User: The target is a bacterial HicB-like antitoxin domain-containing protein.

Target sequence: MKYAVVIEKGKNSYGAYVPDLPGCVAVSDTAEEVQRLIREAIGLHIEGLKEEGLPVPEPVTHCEYVSPGRRTATRRARARKKALA

Starting antibody Fv, numbered sequentially along each chain: VH: QVQLQQSGPRLVRPSQTLSLTCAISGDSSIFTPLMWSWIRQSPSRGLEWLGRTYYQPRWYNDYAVSVKSRITVNPDTSRNQFTLQLNSVTPEDTALYYCARLPPFIISRKNDGPYYWGQGTLVTVSS VL: QSALTQPASVSGSPGQSITISCTGTSSNVSSGIYINWYQQHPDKAPKVLLYEVSRRASGVSSRFSGSKSGNTASLTISGLQAEDQADYHCSSFFVGRYIVFGGGTKLTVL

Backbone model:
């Protein structure tokens, strides 16, 4: 069973969070370290929930990389607000 | 380079709502997922974490059991602020209130910057 | 008090070493691995000294060190100086739900 992880590059650091485990985060100076830290954080987060008698959320989030669709807008759709028409 | 600036009334009457605001400035946004908290301090109870708000990738709240029936912490994304509302206050809610950006579970040792505290606001609950 | 117990006060002389303990009162709290320590001088907000048990925040002297054994985290200050006189707080995360602070320790430098 796997949880989706989001890693964001900041100005001088990397942050990671787990959408299905709210509050599970890690920050580091490198992407490699943050990946290791968030893996450890997930384990600790789940253990902590169990120790508090709280439910462990199921991993239900799926993430994809999607290329922007290129739309050929009709002339009518493009002209409506662009300006001057 | 992050600063947390608090504002709000310092005197609140019993049974009313205590409201405080924390403005975030510098190199940070309220959307940063580093946990925006309210803490209070009194001689009898020391430091007491009250609750937090955070964005991941929707808004979440966590509240201390002792206050969860009376507390709301809300983001104000348009002003880069977050607020505390504590309902039905009594004199036992008299305390020095802090907002803070408090740590995620795991932080790299080269990065001590996630820890910021506001200046504190002494709120007295009295008739 | 909360789930974290600290001595109310500790004292020492300049140049000595002192240790402040932070003990969990239940196994659930004590299994939290991320103990932080904060220093608070009078009329000031707390400032993080140590995070993740033993990691020093930027600008914190190597005279401050931290450790954890079983259910007890310890802050050790070596080479005690007058400016170390302050309140010291430990905290632990209850993962996903809570932050818990210890009752605080007043350090007096004699």

Advisor: All structures and effects on binding discussed here are computed predictions, not measurements.

User: What happens in the first trial, with VH P33W, Y54F, P57G and P104I?

Advisor: The design ranks far better and becomes the running best. VH Pro33 only grazes target Tyr17 and Val25, whereas tryptophan spreads across Glu8, Gly15, Val25 and Val27. VH Phe54 keeps the packing on target Pro22 and Gly23, VH Ile104 stays against target Val25, and VH Gly57 is peripheral. The broad indole ring probably contributes most, though the four substitutions are not separated.

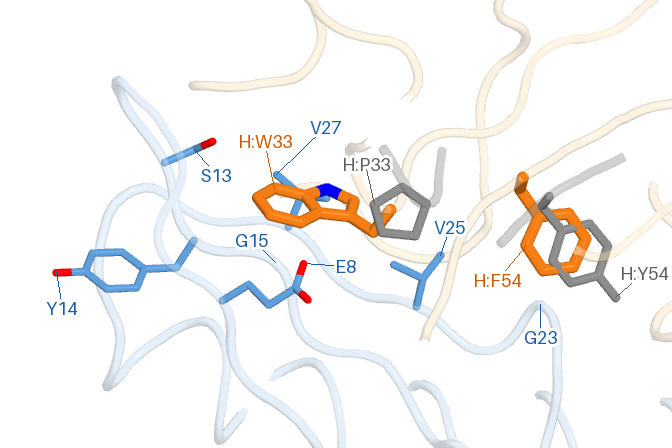
VH P33W and Y54F near target Glu8, Gly15, Gly23, Val25 and Val27, with old side chains gray, new ones orange and target residues blue. Throughout, dashed lines are the polar contacts of just the one model drawn; the description keeps to bonds found in a majority of the models.

User: Building on that, what about VH M35F with VL F94R?

Advisor: Predicted affinity rises, and both are carried forward. In the running best, VH Met35 has no stable partner; phenylalanine reaches target Gly23 and Val25. VL Arg94 replaces aromatic packing against target Glu52 with a salt bridge. Either the added nonpolar contact or the charge pairing could explain the gain.

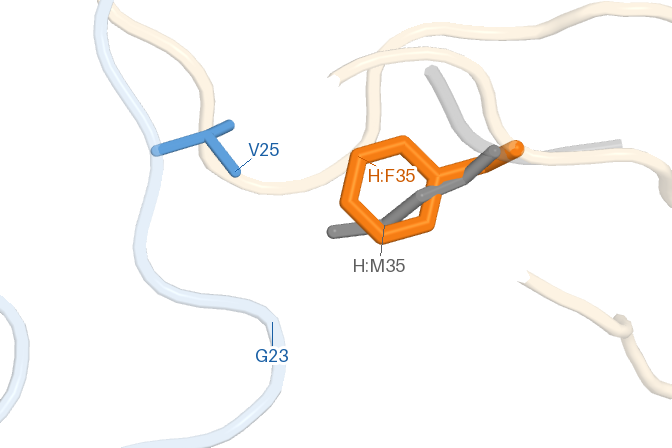
VH M35F beside target Gly23 and Val25.

User: How do VH S108G and VL V95A fare?

Advisor: They rank worse, so the running best stands. VL Val95 rests on target His45, while alanine contacts Glu52 instead. VH position 108 hardly meets the target either way. Lost valine packing or a more flexible heavy-chain loop may be responsible.

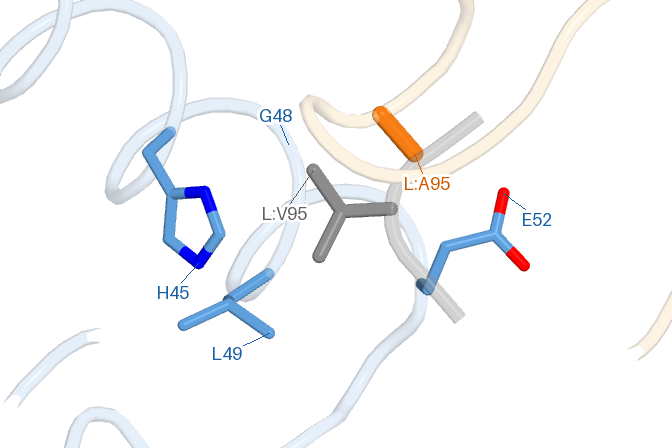
VL V95A with target His45, Gly48, Leu49 and Glu52.

User: And VH W33F together with VL V95A?

Advisor: Predicted affinity falls sharply. VH Phe33 retains target Gly15, Val25 and Val27 but misses Glu8, Gly10 and Tyr14, and VL Ala95 again leaves target His45. The salt bridge from VH Asp27 to target Lys11 also disappears. Since the previous trial shares V95A and loses less, the smaller ring probably adds to the damage.

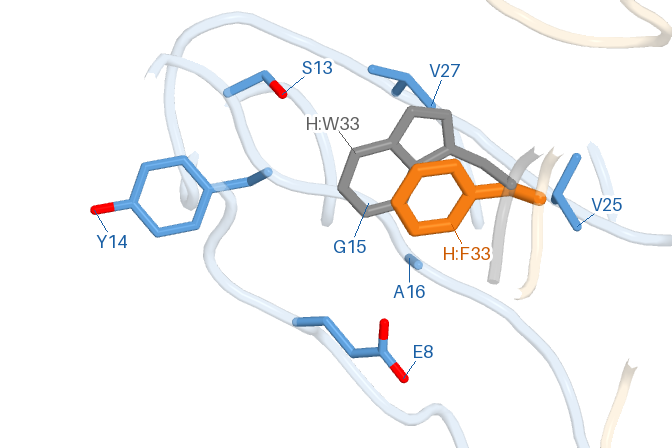
VH W33F among target Glu8, Tyr14, Gly15, Val25 and Val27.

User: What comes of VH D27Q and F105T?

Advisor: This pair ranks worse. Neutral VH Gln27 gives up the salt bridge to target Lys11. VH Thr105 trades phenylalanine's packing on target Leu44 for contact with Val25, including a hydrogen bond to its backbone. That apparently fails to offset the losses, which extend to VH Phe31's packing on target Glu8 and Gly10.

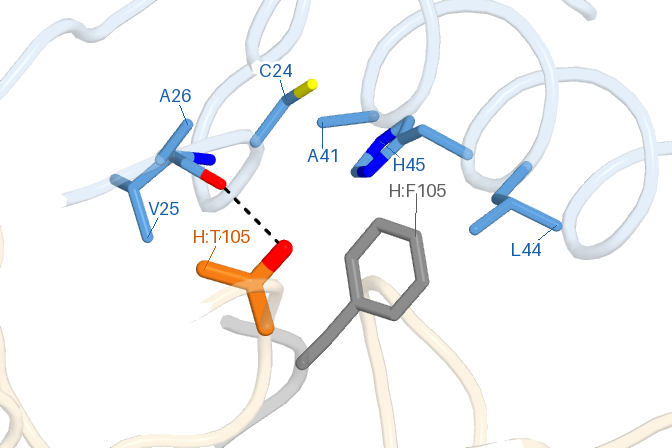
VH F105T near target Val25, Ala41 and Leu44.

User: What if the substitutions are VH T32S and F105K?

Advisor: The ranking is essentially unchanged, and neither is adopted. Serine preserves threonine's hydroxyl, its hydrogen bonds to target Glu8 and its packing on Tyr17. VH Lys105 leaves target Leu44 without finding a lasting partner, which suggests that this phenylalanine contact is dispensable.

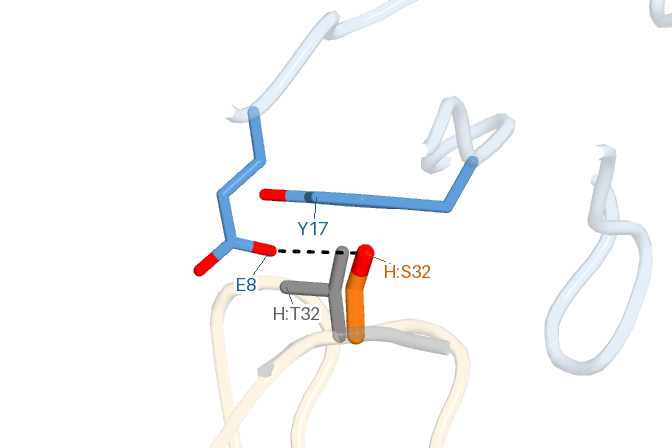
VH T32S beside target Glu8 and Tyr17.

User: How does a trial of VH W33Y, G57N, F105Y and S108T turn out?

Advisor: Predicted affinity falls. VH Tyr33 hydrogen-bonds to target Glu8 and keeps both valines covered, but lacks tryptophan's contacts with Gly10 and Tyr14. VH Tyr105 moves from target Leu44 to Cys24 and His45, while VH Asn57 and Thr108 offer little. Elsewhere, the VH Asp27 salt bridge and VH Phe31 packing vanish, perhaps outweighing the new hydrogen bonds.

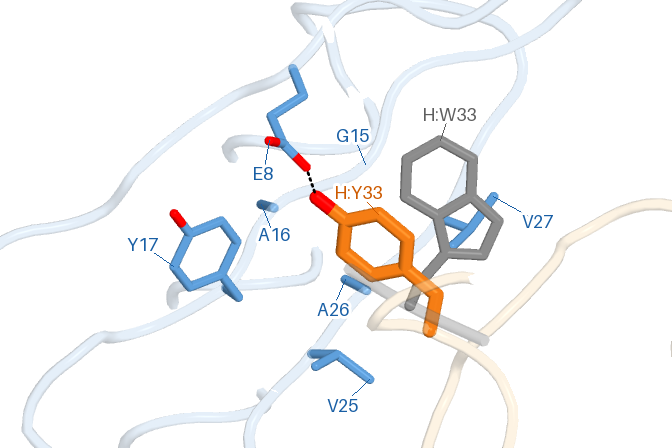
VH W33Y with target Glu8, Gly15, Tyr17, Val25 and Val27.

User: What about combining VH T32S, W33F and F105K with VL V95A?

Advisor: The combination ranks far worse. VH Phe33 loses target Val25 and Val27, and VH Ser32 no longer holds target Glu8 or Tyr17. VH Lys105 settles on target Leu37, and VL Ala95 exchanges target His45 for Gly48. Because T32S with F105K is neutral, W33F with V95A is the likely cause, matching that pair's earlier result.

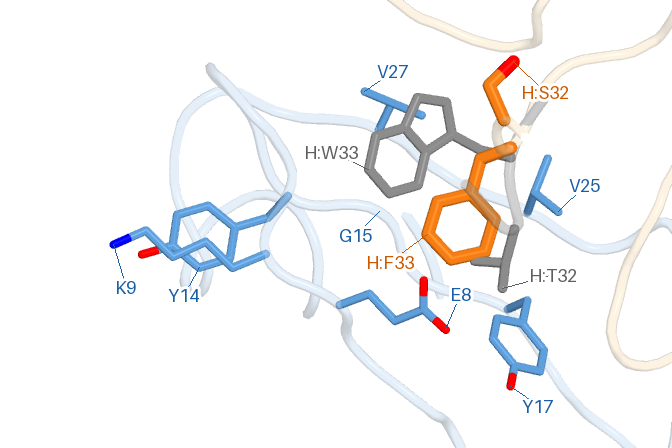
VH W33F and T32S near target Glu8, Gly15, Tyr17 and Val25.

User: And VH T32S paired with F105R?

Advisor: It ranks better and becomes the running best. VH Ser32 keeps threonine's contacts. VH Arg105 leaves target Leu44 to lie along Ala26 and Leu37 and form a salt bridge with Glu40. The otherwise identical lysine design brings no gain, so arginine makes the difference, probably through its longer reach and broad charged tip. Meanwhile, VL Arg94 loses its bridge to target Glu52 and now sits against Gly48, pairing with Glu51.

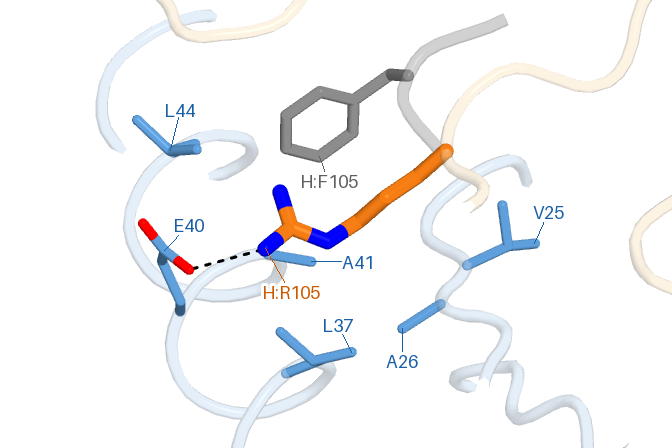
VH F105R near target Ala26, Leu37, Glu40 and Leu44, with the old binder overlaid on the new pose.

User: From there, what do VH S29R, R105Y and K110D plus VL R94F do?

Advisor: They lower predicted affinity. VH Tyr105 reaches target Cys24 and His45 but forfeits the Glu40 bridge. VH Asp110 drops lysine's contacts with target Asn12 and Asp29, and VL Phe94 cannot pair with target Glu51. VH Arg29, like serine, only skims target Lys11. Removing positive charges that face acidic residues plausibly explains the decline.

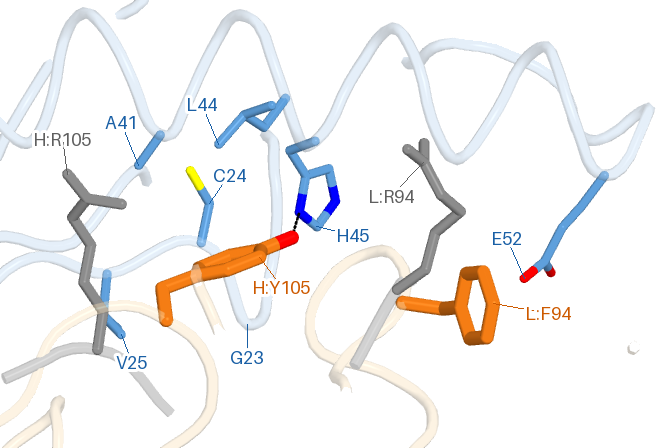
VH R105Y and VL R94F with target Cys24, Leu44, His45 and Glu52.

User: What is the result of VH S29K, S32M and R52K with VL R97S?

Advisor: The design ranks far worse, and its pose shifts. VH Met32 loses serine's hold on target Glu8 and Tyr17, while VL Ser97 loses arginine's salt bridge to target Glu52. VH Lys29 and Lys52 give up only faint contacts. The lost polar links are the likelier cause, although the movement blurs individual effects.

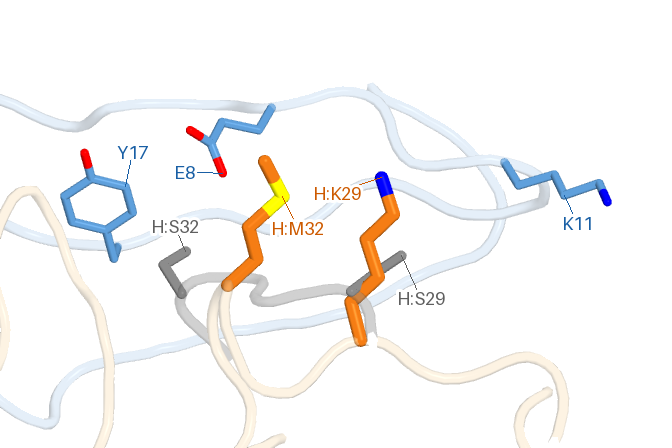
VH S32M and S29K near target Glu8, Lys11 and Tyr17.

User: How about VH I106G and VL V95A?

Advisor: Predicted affinity drops. In this running best, VL Val95 nestles against target His45, Gly48 and Leu49; alanine contacts only Glu52, and neighboring VL Arg94 loses its bridge to target Glu51. VH position 106 just brushes target Val27 before and after. Valine's branched side chain may seat the light-chain loop on the helix, though glycine's flexibility could also matter.

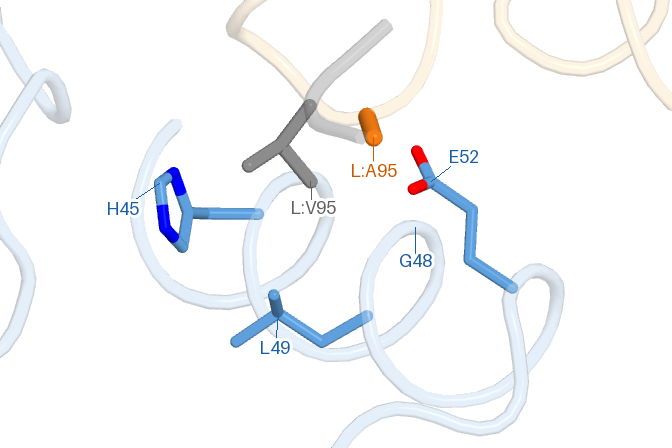
VL V95A against target His45, Gly48, Leu49 and Glu52.

User: What follows from VH Q56Y and VL S27D?

Advisor: This variant ranks far worse. VH Gln56 ordinarily packs against target Tyr17 and hydrogen-bonds to the Gly23 backbone, while VL Ser27 lies at the edge of target Glu51. The variant cannot be placed reliably, so its contacts are unknown. Crowding by tyrosine and repulsion between the acids are only possibilities.

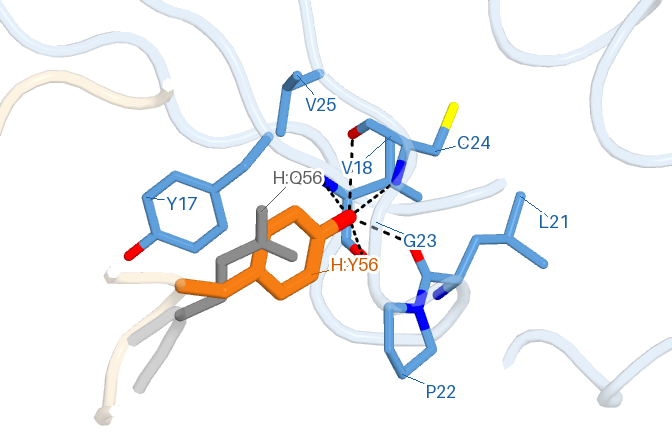
VH Q56Y with target Tyr17, Pro22 and Gly23.

User: Where do VH F54L and VL G96K land?

Advisor: Far below the running best. VH Leu54 fails to maintain the ring's packing on target Pro22 and Gly23. VL Lys96 makes firmer contact with target Leu54 than glycine does, but VH Arg105 slips off target Ala26. A flat aromatic face may suit the proline-glycine loop better than a branched chain, and replacing glycine could also strain the light-chain loop.

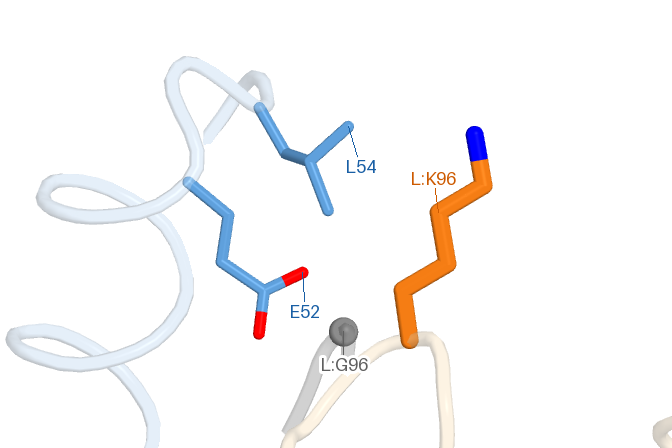
VL G96K beside target Glu52 and Leu54.

User: What happens with VH D27S, S29E and F54P alongside VL R94W?

Advisor: Predicted affinity falls steeply, and the binder repositions. VH Ser27 loses the bridge to target Lys11, VH Pro54 leaves target Pro22 and Gly23, and VH Ser32 detaches from target Glu8 and Tyr17. VH Glu29 gains hydrogen bonds to target Asn12 and Ser13, and VL Trp94 swaps the target Glu51 bridge for a hydrogen bond and packing with Glu52. These seem poor replacements for the lost anchors.

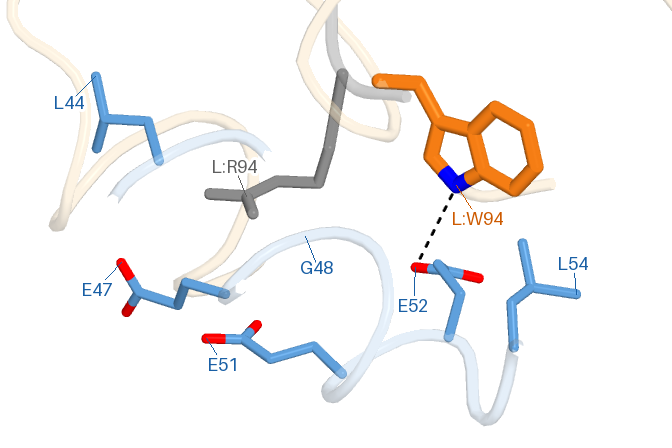
VL R94W among target Gly48, Glu51 and Glu52.

User: And VH F31R, S32F and F35N with VL R94G?

Advisor: That set ranks far worse. VH Arg31 loses target Gly10, and VH Asn35 loses target Gly23 and Val25. VH Phe32 packs around target Glu8 and Tyr17 without serine's hydrogen bonds. VL Gly94 cannot bridge to target Glu51, and VH Arg105 parts from target Glu40. With both packing and charge pairing disrupted, no single substitution can be blamed.

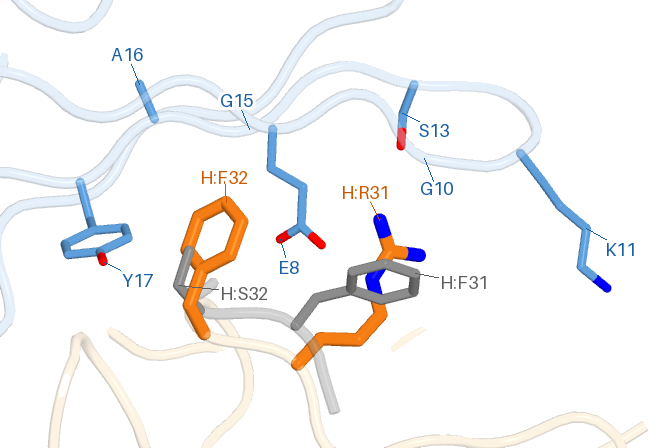
VH S32F and F31R near target Glu8, Gly10, Gly15 and Tyr17.

User: How do VH R105M, S108A and N111K with VL V95L compare?

Advisor: They rank worse, with an altered pose. VH Met105 touches target His45 instead of bridging to Glu40. VH Ala108 loses the hydrogen bond to target Asp29 but gains a backbone bond to Val27, and VH Lys111 loses asparagine's bond to target Ser13. VL Leu95 leaves valine's site for target Glu52, hinting that hydrophobicity alone is insufficient there.

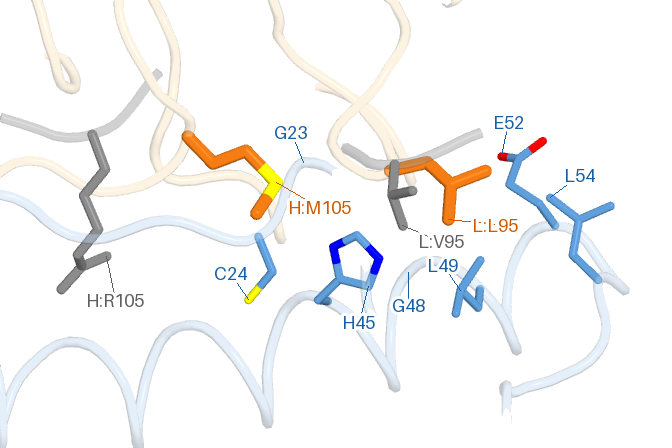
VH R105M and VL V95L with target His45, Gly48, Leu49 and Glu52.

User: What does VH R105K with VL V95A give?

Advisor: Lower predicted affinity. VH Lys105 rests on target Val25, abandoning Ala26, Leu37 and Glu40, so keeping the charge does not keep the salt bridge. VL Ala95 again moves to target Glu52, and VH Ile107 loses its backbone hydrogen bond with target Val27. Both substitutions may contribute.

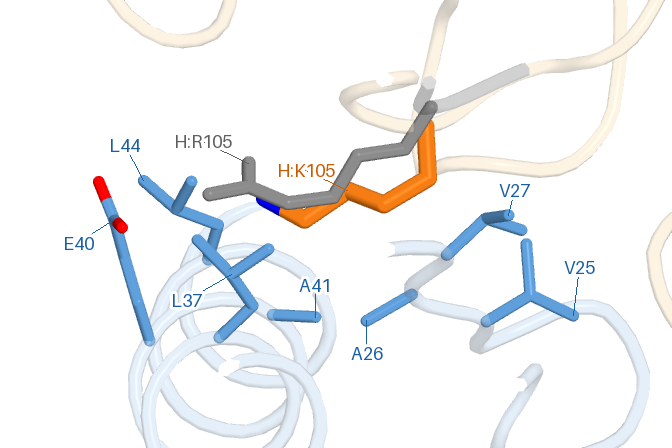
VH R105K near target Val25, Ala26, Leu37 and Glu40.

User: Which design is best overall?

Advisor: The one from the ninth trial, which ranks far better than the start. It carries VH T32S, P33W, M35F, Y54F, P57G, P104I and F105R, plus VL F94R.

Its sequence: VH: QVQLQQSGPRLVRPSQTLSLTCAISGDSSIFSWLFWSWIRQSPSRGLEWLGRTFYQGRWYNDYAVSVKSRITVNPDTSRNQFTLQLNSVTPEDTALYYCARLPIRIISRKNDGPYYWGQGTLVTVSS VL: QSALTQPASVSGSPGQSITISCTGTSSNVSSGIYINWYQQHPDKAPKVLLYEVSRRASGVSSRFSGSKSGNTASLTISGLQAEDQADYHCSSFRVGRYIVFGGGTKLTVL

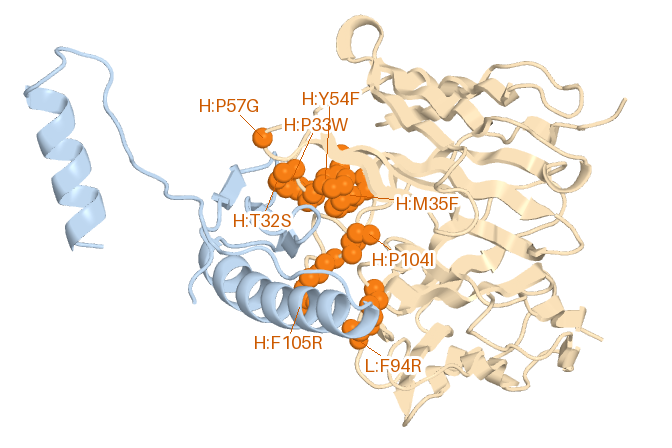
The whole final complex, with the target pale blue, the binder pale orange and side chains that differ from the start as orange spheres.

User: So what does this target want from a binder?

Advisor: The predictions favor aromatic cover over the target's strands and adjoining loops: VH Trp33 across target Glu8, Gly10, Gly15, Val25 and Val27, VH Phe35 on target Gly23 and Val25, and VH Phe54 on target Pro22 and Gly23. Beside these, they favor a small hydroxyl side chain at VH position 32 for target Glu8, and VH Gln56 for the target Gly23 backbone.

Along the acidic helical surface, they favor arginines, with VH Arg105 meeting target Glu40 and VL Arg94 and Arg97 meeting target Glu51 and Glu52. Compact VL Val95 fits against target His45, Gly48 and Leu49. Elsewhere, VH Asp27 complements target Lys11, and VH Ile107 pairs backbones with target Val27.

Designs rank worse when they shrink those aromatic rings, enlarge VH position 32, replace VL Val95 with alanine or leucine, or remove the paired charges, even when new contacts appear. Most of these preferences are inferred from grouped substitutions; the most directly supported is arginine over lysine at VH position 105.